# Mutating a minibinder against an Actinomycetes ankyrin repeat protein

The surface this binder covers lies at the N-terminal end of an ankyrin repeat protein from Actinomycetes. There, a short loop and the neighbouring helices present a patch of leucines bordered by charged and polar side chains. The binder is a helical minibinder of 91 residues. Every structure and effect described here comes from computer prediction, not from measurement.

Target sequence: MESPLSPDDLAQLIEQAAETGDLALLRRLADAGSTDALDQLVESATEQENYDELRRLAAAGNQDAADILAELDADT

Starting binder: SREIRIKIFKVAAHLLDKFAEELDISEEEYDKYFQMIMNAMSPNSSLEDKVYRFESILFEVIDSSGSPLAEELKEEIEEAVEELLEEIKKQ

The predicted pose of the binder on its target:
């Protein structure tokens, strides 16, 4: 019987994806159930100014992404 | 060891993404294969076992597609496997 990714391996994957800006990997890990990957995806999408990703996350119910988009609208 | 383990997963996930796009596989099939790749990261298997298991998963993606590109895509997998096995030997 096989185990899923270990917490240490998952954390390392998230850290490396954040360092390289690999939103695709973060998205896949978040979809697989990692809340840490989801948090990092929002942060990395914000750093990249990838508003399409933020809108997609907000539409899926992510409150942090919605808050970030609202703040960006208020500042313009 | 940890660095190589993580690289093995990243290579497998990257190839799955590429093949999913090239072969136009459904979101449902993609999720199935991604879950299989995650499960192959079991701490109870050797690095070489992980590499060969990823190879097997990716071959199944290609074979299930029926694509005329199968030979070319499998060669890409074999090249990636060879590079990963070489890195494992350097440990």
């Amino acid at each position: 019987m096989e185990s899923p990714l270990s917490p240490d391996d998952l954390a390392q994957l998230i850290e490396q994806a954040a360092e390289t800006g690999d939103l695709a990997l973060l998205r896949r890990l978040a979809d697989a159930g990692s809340t840490d990957a989801l948090d990092q995806l929002v942060e990395s999408a914000t750093e990249q100014e990838n508003y399409d990703e933020l809108r997609r996350l907000a539409a899926a119910g992510n409150q942090d992404a919605a808050d970030i988009l609202a703040e960006l609208d208020a500042d313009t | 060891s940890r660095e190589i383990r993580i690289k093995i997963f990243k290579v497998a996930a990257h190839l799955l993404d590429k093949f999913a796009e090239e072969l136009d596989i459904s979101e449902e099939e993609y999720d199935k294969y991604f879950q299989m790749i995650m499960n192959a990261m079991s701490p109870n298997s050797s690095l070489e076992d992980k590499v060969y298991r990823f190879e097997s998963i990716l071959f199944e993606v290609i074979d299930s597609s029926g694509s005329p590109l199968a030979e070319e895509l499998k060669e890409e997998i074999e090249e990636a496997v060879e590079e990963l096995l070489e890195e494992i030997k350097k440990q």

At the start, the binder's helix 1 runs over target D8, D9, Q12, L13 and Q16, and both helices 1 and 2 reach target L5 and R28. All mutations are in the binder. Each mutant is made from the running best, initially the starting design, and compared with it.

## The leucine patch and its margins

What does F9L do in helix 1?

Result: Predicted affinity falls, and the starting design stays. Binder F9 lies against target L5 and L13, whereas the leucine mutant cannot be placed reliably. Leucine is also hydrophobic, but its shorter, branched shape may fit this patch less well.

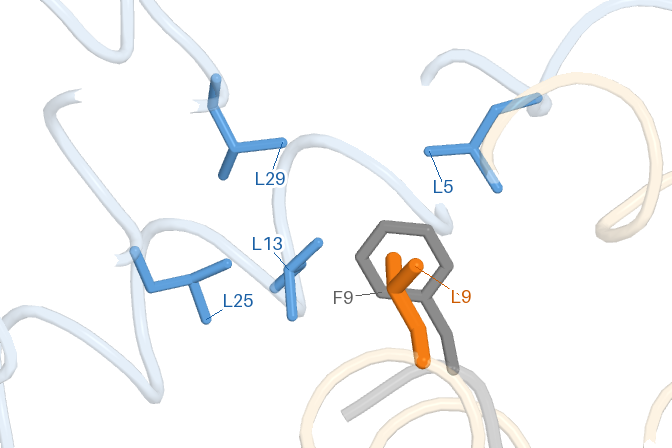
F9L near target L5, L13, L25 and L29, with the old side chain gray, the new one orange and target residues blue. Each close-up shows one of several predicted models, with close polar atoms joined by dashes; the text goes by what most predictions agree on, which may be fewer bonds.

How does R53E, a charge reversal in helix 3, fare?

Result: It is predicted to be tolerated, with no real gain, and is not kept. Neither side chain holds a lasting contact with the target, which probably explains the indifference. Elsewhere, binder R2 settles against target D8.

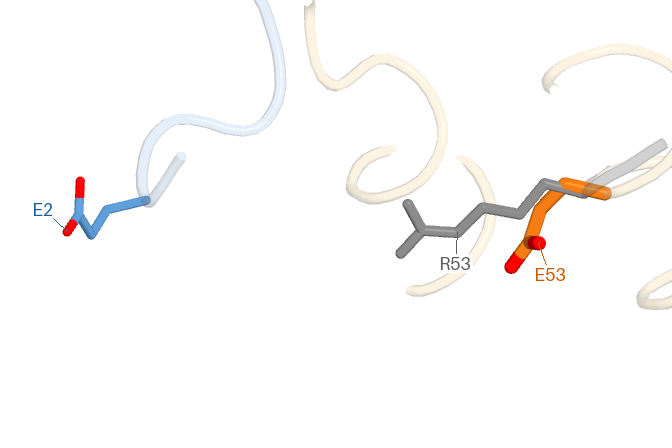
R53E, shown with target E2.

What comes of N39R in helix 2?

Result: Predicted affinity is about the same, so N39 stays. The asparagine grazes target S3 and P4, and the arginine grazes target E2 and P4 without forming a salt bridge. Binder R2 gains a contact with target Q12, to no evident benefit.

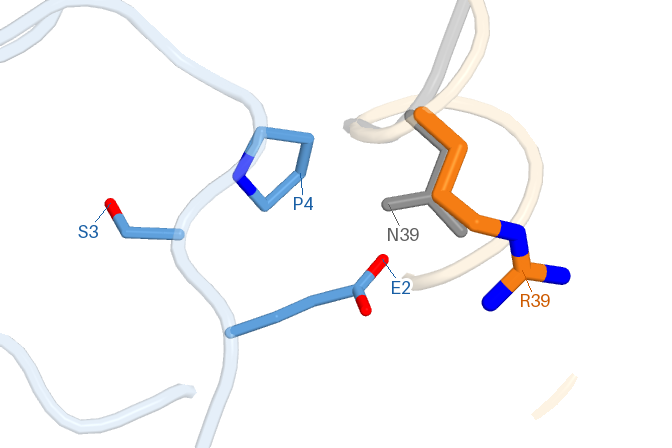
N39R beside target E2, S3 and P4.

What is the effect of F9K?

Result: The mutant is predicted to bind worse and is dropped. The phenylalanine's contacts with target L5 and L13 give way to an uncertain binding arrangement. A plausible cause is the cost of burying a charged amino group among leucines.

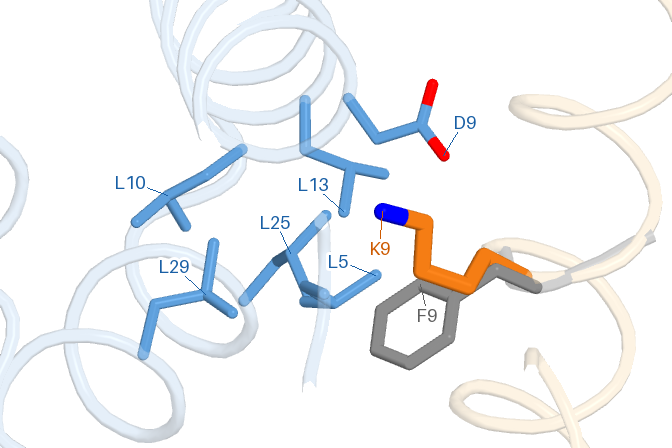
F9K, overlaid on the earlier design's pose, with target L5, D9, L10, L13, L25 and L29.

## Helix 2 and the target's R28

What happens with Y30R?

Result: Predicted affinity rises, and this mutant becomes the running best. Binder Y30 rests against target R28 and hydrogen-bonds to it. The arginine keeps the close contact but loses the hydrogen bond and brings two positive charges together. Arginines can stack through their flat ends, but these contacts do not by themselves explain the gain.

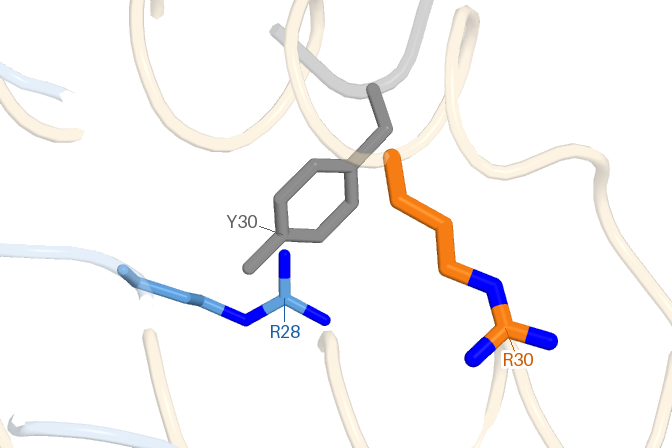
Y30R next to target R28.

What do D17E, M38L, S42G and S67G do together?

Result: They are predicted to stabilize the complex, and all four are carried forward. Binder position 17 trades a salt bridge with target R28 for contact with target A24. Position 38 stays on target L5 and exchanges target A32 for M1. Binder G42 now skims target P4, while position 67 remains out of contact.

Binder F34 also gains contacts with target L25 and L29, so better hydrophobic packing may be responsible. No single mutation can take the credit.

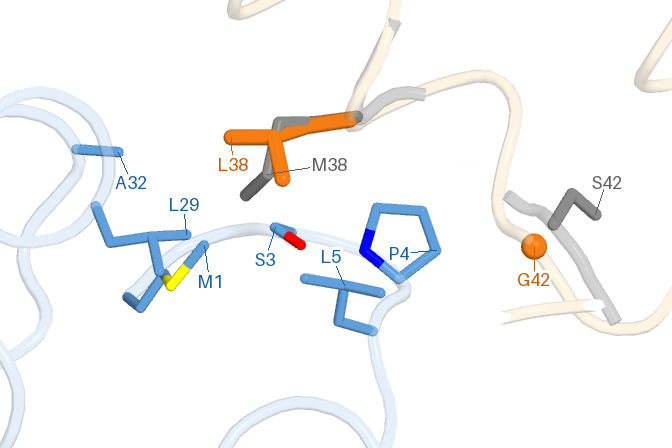
M38L and S42G with target M1, S3, P4, L5, L29 and A32.

How does D31N change things?

Result: The mutant is predicted to bind better and takes over as the running best. The binder's aspartate forms a salt bridge with target R28 but sits close to the target's own D31, a like charge. Asparagine hydrogen-bonds to both and nestles against target D31. A neutral amide of the same size probably removes the repulsion while suiting both neighbours. Binder F34 also reaches target A32, although binder E27 now lies near the negative charge of target D31.

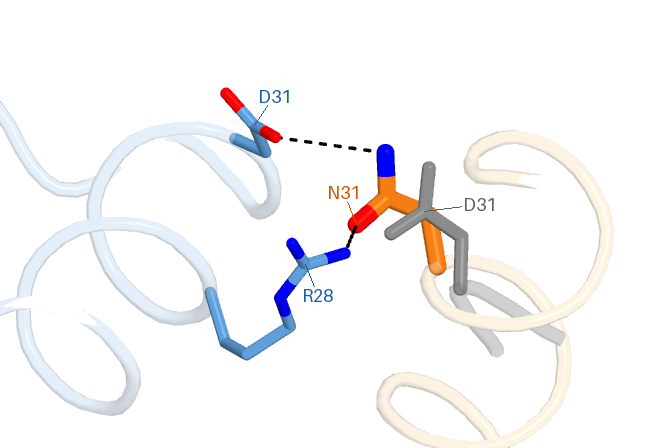
D31N with target R28 and D31.

What follows from combining R30Y, N31Q, Q35I and L38S?

Result: Predicted affinity falls sharply, and the set is discarded. Binder Y30 still leans on target R28, but Q31 lacks the asparagine's hydrogen bonds to target R28 and D31. Binder S38 only brushes the target's N-terminal loop, where leucine sat against M1 and L5, and position 35 stays marginal. Binder F34 loses target A32, while F9 regains target L5. Polar and hydrophobic contacts both weaken, so the blame cannot be pinned on one mutation.

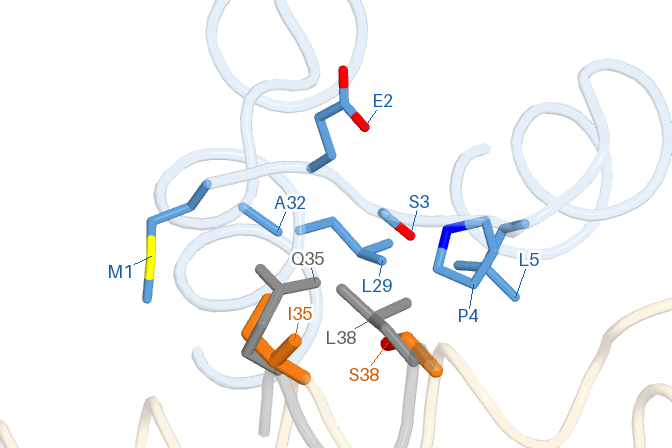
L38S and Q35I with target M1, E2, S3, P4, L5, L29 and A32.

What about R5L, E27A, R30H and F34W as a set?

Result: The combination is predicted to be highly damaging and is not kept. It removes the salt bridges from binder R5 to target D9 and from binder E27 to target R28, and replaces the arginine lying against R28. It also enlarges binder F34, which fits among target L25, R28, L29 and A32. No dependable arrangement emerges, so lost charge pairing and crowding are only possible causes.

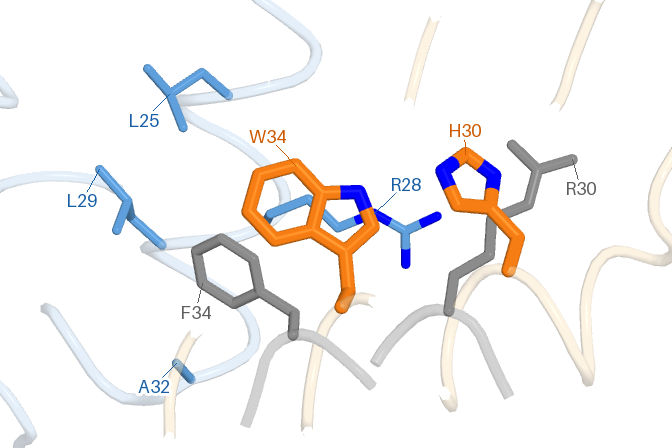
F34W and R30H near target L25, R28, L29 and A32.

## The target's L13 and the rim of the site

What does F9M do?

Result: It is predicted to be advantageous, giving a new running best. In this background both phenylalanine and methionine lie against target L13, so the contacts alone do not explain the improvement. Methionine is long, unbranched and uncharged, and may mould to the patch better than a rigid ring. That would also fit the poorer predictions for branched leucine and charged lysine, though those were tried in the starting design.

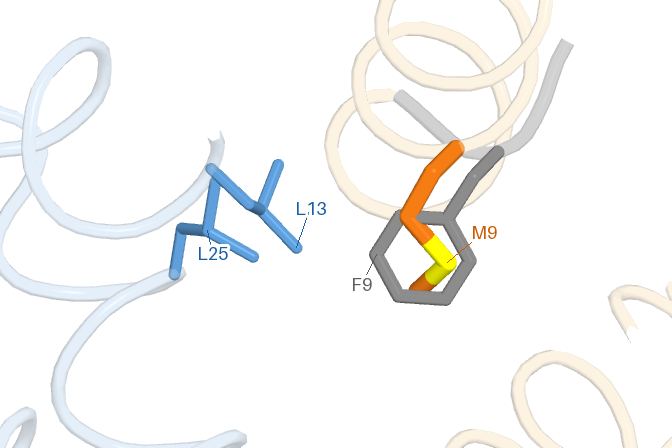
F9M with target L13 and L25.

How do R2V, E27F, L38F and P43L fare together?

Result: The mutant is predicted to bind far worse and is set aside. Its position on the target is unresolved. The running best has salt bridges from binder R2 to target D8 and D9 and from binder E27 to target R28, which valine and phenylalanine cannot make. A ring may also be too bulky where binder L38 meets target M1 and L5. Binder P43 has only a glancing contact with target P4. The separate effects are unknown.

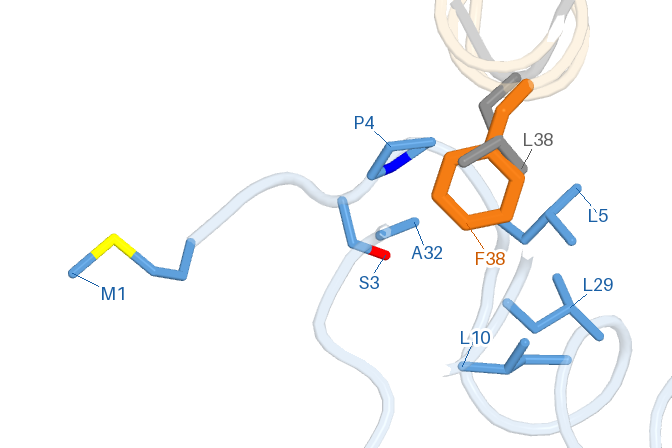
L38F among target M1, S3, P4, L5, L10, L29 and A32.

What is the effect of H14N in helix 1?

Result: Predicted affinity is essentially unchanged, and H14 is retained. The histidine has no consistent partner on the target, and the asparagine only just reaches target D22, probably too lightly to matter.

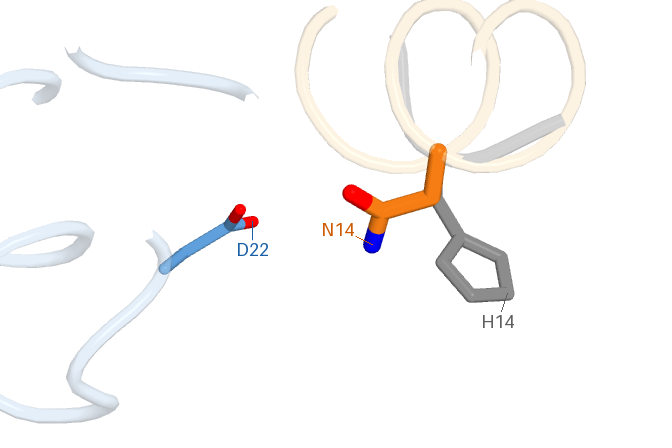
H14N near target D22.

What happens with N39E?

Result: This mutation is predicted to be tolerated without helping, so it is not adopted. Old and new side chains both graze target P4. With neutral, positive and negative residues all faring similarly, binder position 39 appears to be peripheral.

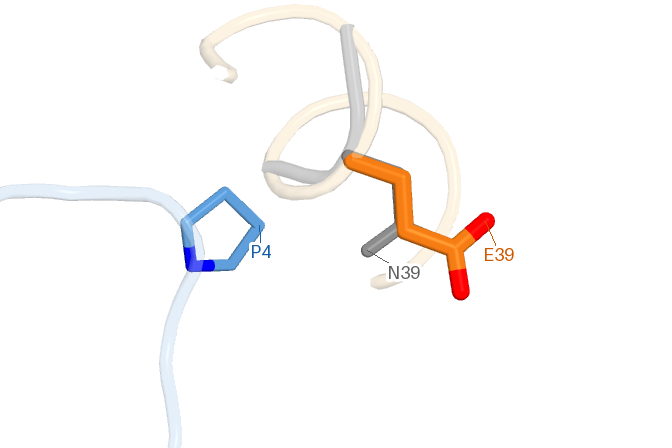
N39E beside target P4.

## Along helix 1

What comes of A13I?

Result: It is predicted to destabilize the complex severely, so the alanine stays. Isoleucine turns a faint contact with target L25 into a firm one, and binder M9 gains target L5. However, binder N31 loses its hydrogen bond and packing with target D31, and binder F34 loses target A32. The extra bulk may wedge helix 2 away from the target, costing more than the local contact gains.

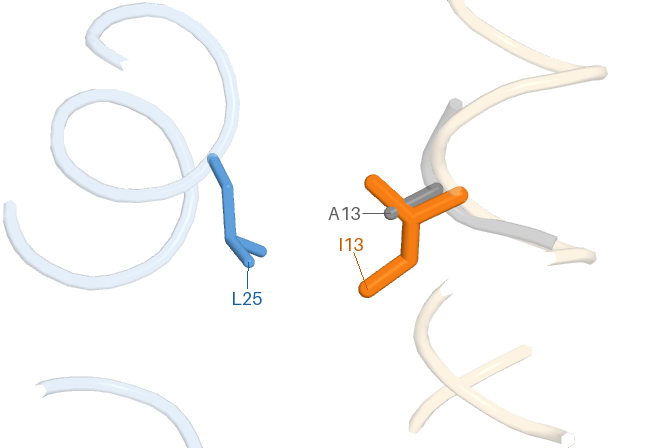
A13I with target L25.

How does I6V fare?

Result: The mutant is predicted to bind about as well, and the running best stands. Valine, one carbon smaller, keeps target Q12 and L13 but no longer reaches target D9. Binder R2 gains packing with target D8. The retained contacts seem to be enough.

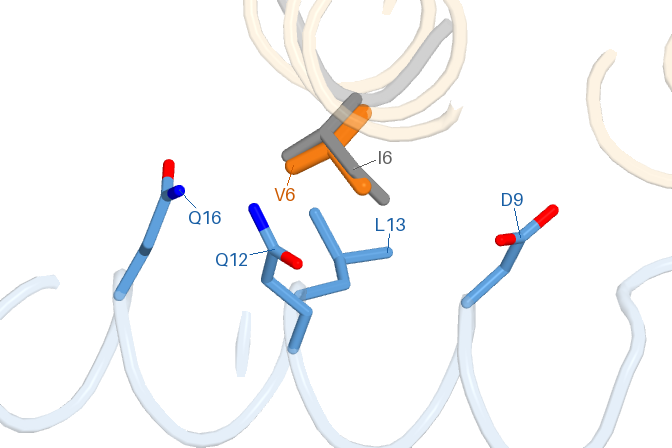
I6V with target D9, Q12, L13 and Q16.

What does R2K do?

Result: Predicted affinity holds roughly level, and R2 is kept. The arginine forms salt bridges with target D8 and D9 and lies along D9 and Q12, while lysine keeps only the Q12 contact. Binder I6 also slips off target L13. These losses leave the neutral outcome unexplained, though exposed salt bridges often add little because water competes for the charges.

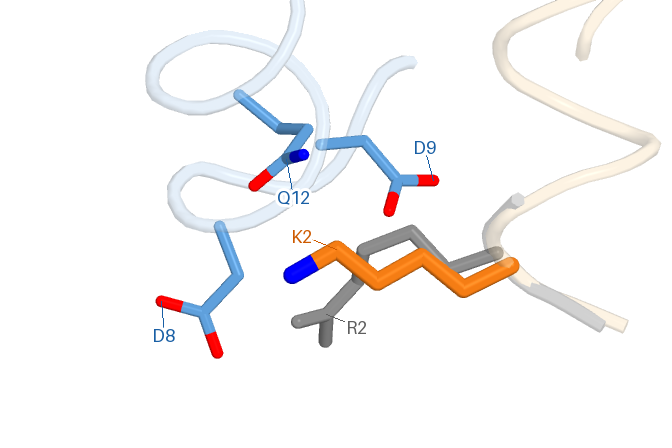
R2K with target D8, D9 and Q12.

What follows from R5K, K10M, A13F and N31Q together?

Result: Predicted affinity falls, and none of the four is carried forward. Binder K5 preserves the salt bridge to target D9. Binder M10 touches target L13, Q16 and L25 but gives up the lysine's hydrogen bond to Q16. Binder F13 presses against target L25, and Q31 hydrogen-bonds to target R28, including its backbone, but not to target D31.

Elsewhere, binder M9 gains target L5, while binder F34 loses target A32 and M41 loses target L5. The pattern resembles A13I and suggests displacement by bulk at position 13, but this mutant does not isolate the cause.

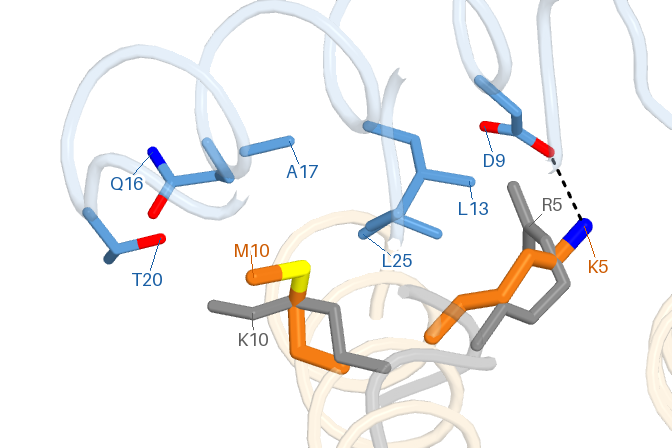
K10M and R5K with target D9, L13, Q16, A17, T20 and L25.

## Around the target's R28 and D31

What is the effect of N31V?

Result: Predicted affinity drops steeply, so N31 remains. The asparagine hydrogen-bonds to target R28 and D31, whereas valine makes only a faint contact with R28. A nonpolar side chain cannot satisfy either charged partner, which probably accounts for the loss.

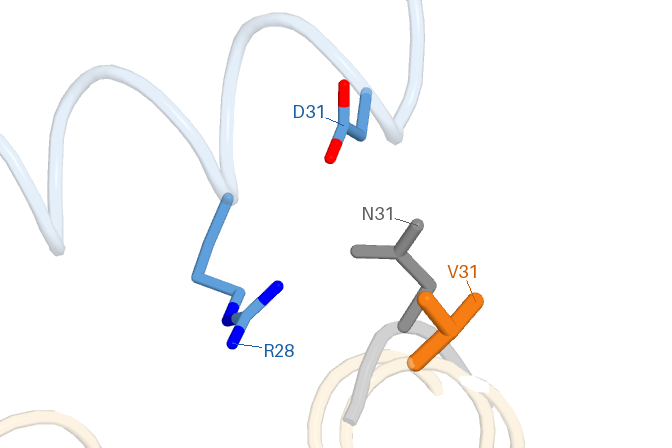
N31V with target R28 and D31.

What happens with E27W?

Result: It is predicted to be very damaging and is not kept. Binder E27 forms a salt bridge with target R28, despite lying near target D31. Tryptophan spreads across target R27, R28 and R56 and hydrogen-bonds to target D31. This broader contact apparently cannot replace a negative charge beside the arginines, and the ring's bulk may add to the cost.

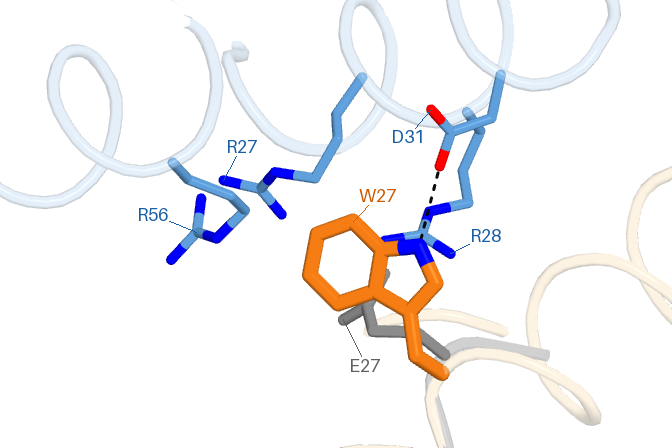
W27 from the E27W mutation with target R27, R28, D31 and R56.

## The whole interface

The best design overall is the F9M mutant, which also carries D17E, Y30R, D31N, M38L, S42G and S67G. It is predicted to bind far better than the starting design, and its interface is modelled with confidence. In this model, binder E17 rests on target A24 and forms salt bridges with target R27 and R28.

Final binder: SREIRIKIMKVAAHLLEKFAEELDISEEERNKYFQMILNAMGPNSSLEDKVYRFESILFEVIDSSGGPLAEELKEEIEEAVEELLEEIKKQ

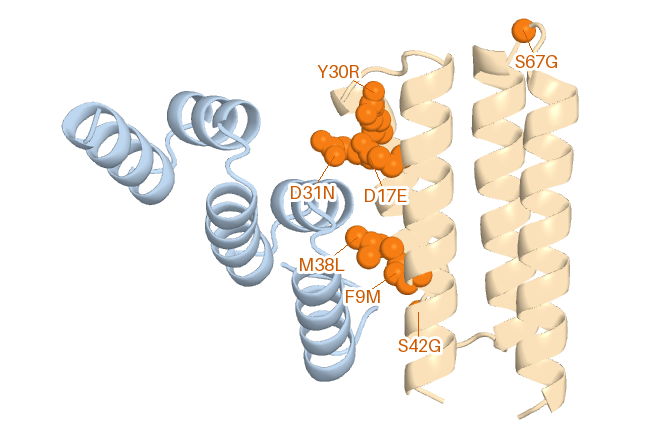
The final complex, with the target pale blue, the binder pale orange and side chains that differ from the start as orange spheres.

## What this target wants from a binder

The predictions favor well-fitted hydrophobic side chains over the leucine patch. Flexible methionine suits binder position 9, against target L13, and isoleucine or valine serves at position 6. Binder F34 covers target L25, L29 and A32, while L38 and M41 cover target L5, although these three were never varied alone.

Around target R28 and D31, the predictions favor a matched polar network: asparagine at binder position 31 to bond with both, glutamate at 27 for a salt bridge, and arginine over tyrosine at 30. Binder E17 adds charge pairing, though its own contribution is untested. Along helix 1, the best design pairs binder R2 and R5 with the target's aspartates and K10 with target Q16, and lysine is tolerated at position 2.

The predictions argue against leucine or lysine at binder position 9, bulk at 13, aspartate or valine at 31, and tryptophan at 27. The substitutions tried at peripheral positions 14, 39 and 53 make little difference. On this surface, a larger side chain that adds local contact is disfavored when it costs the polar bonds to target R28 and D31.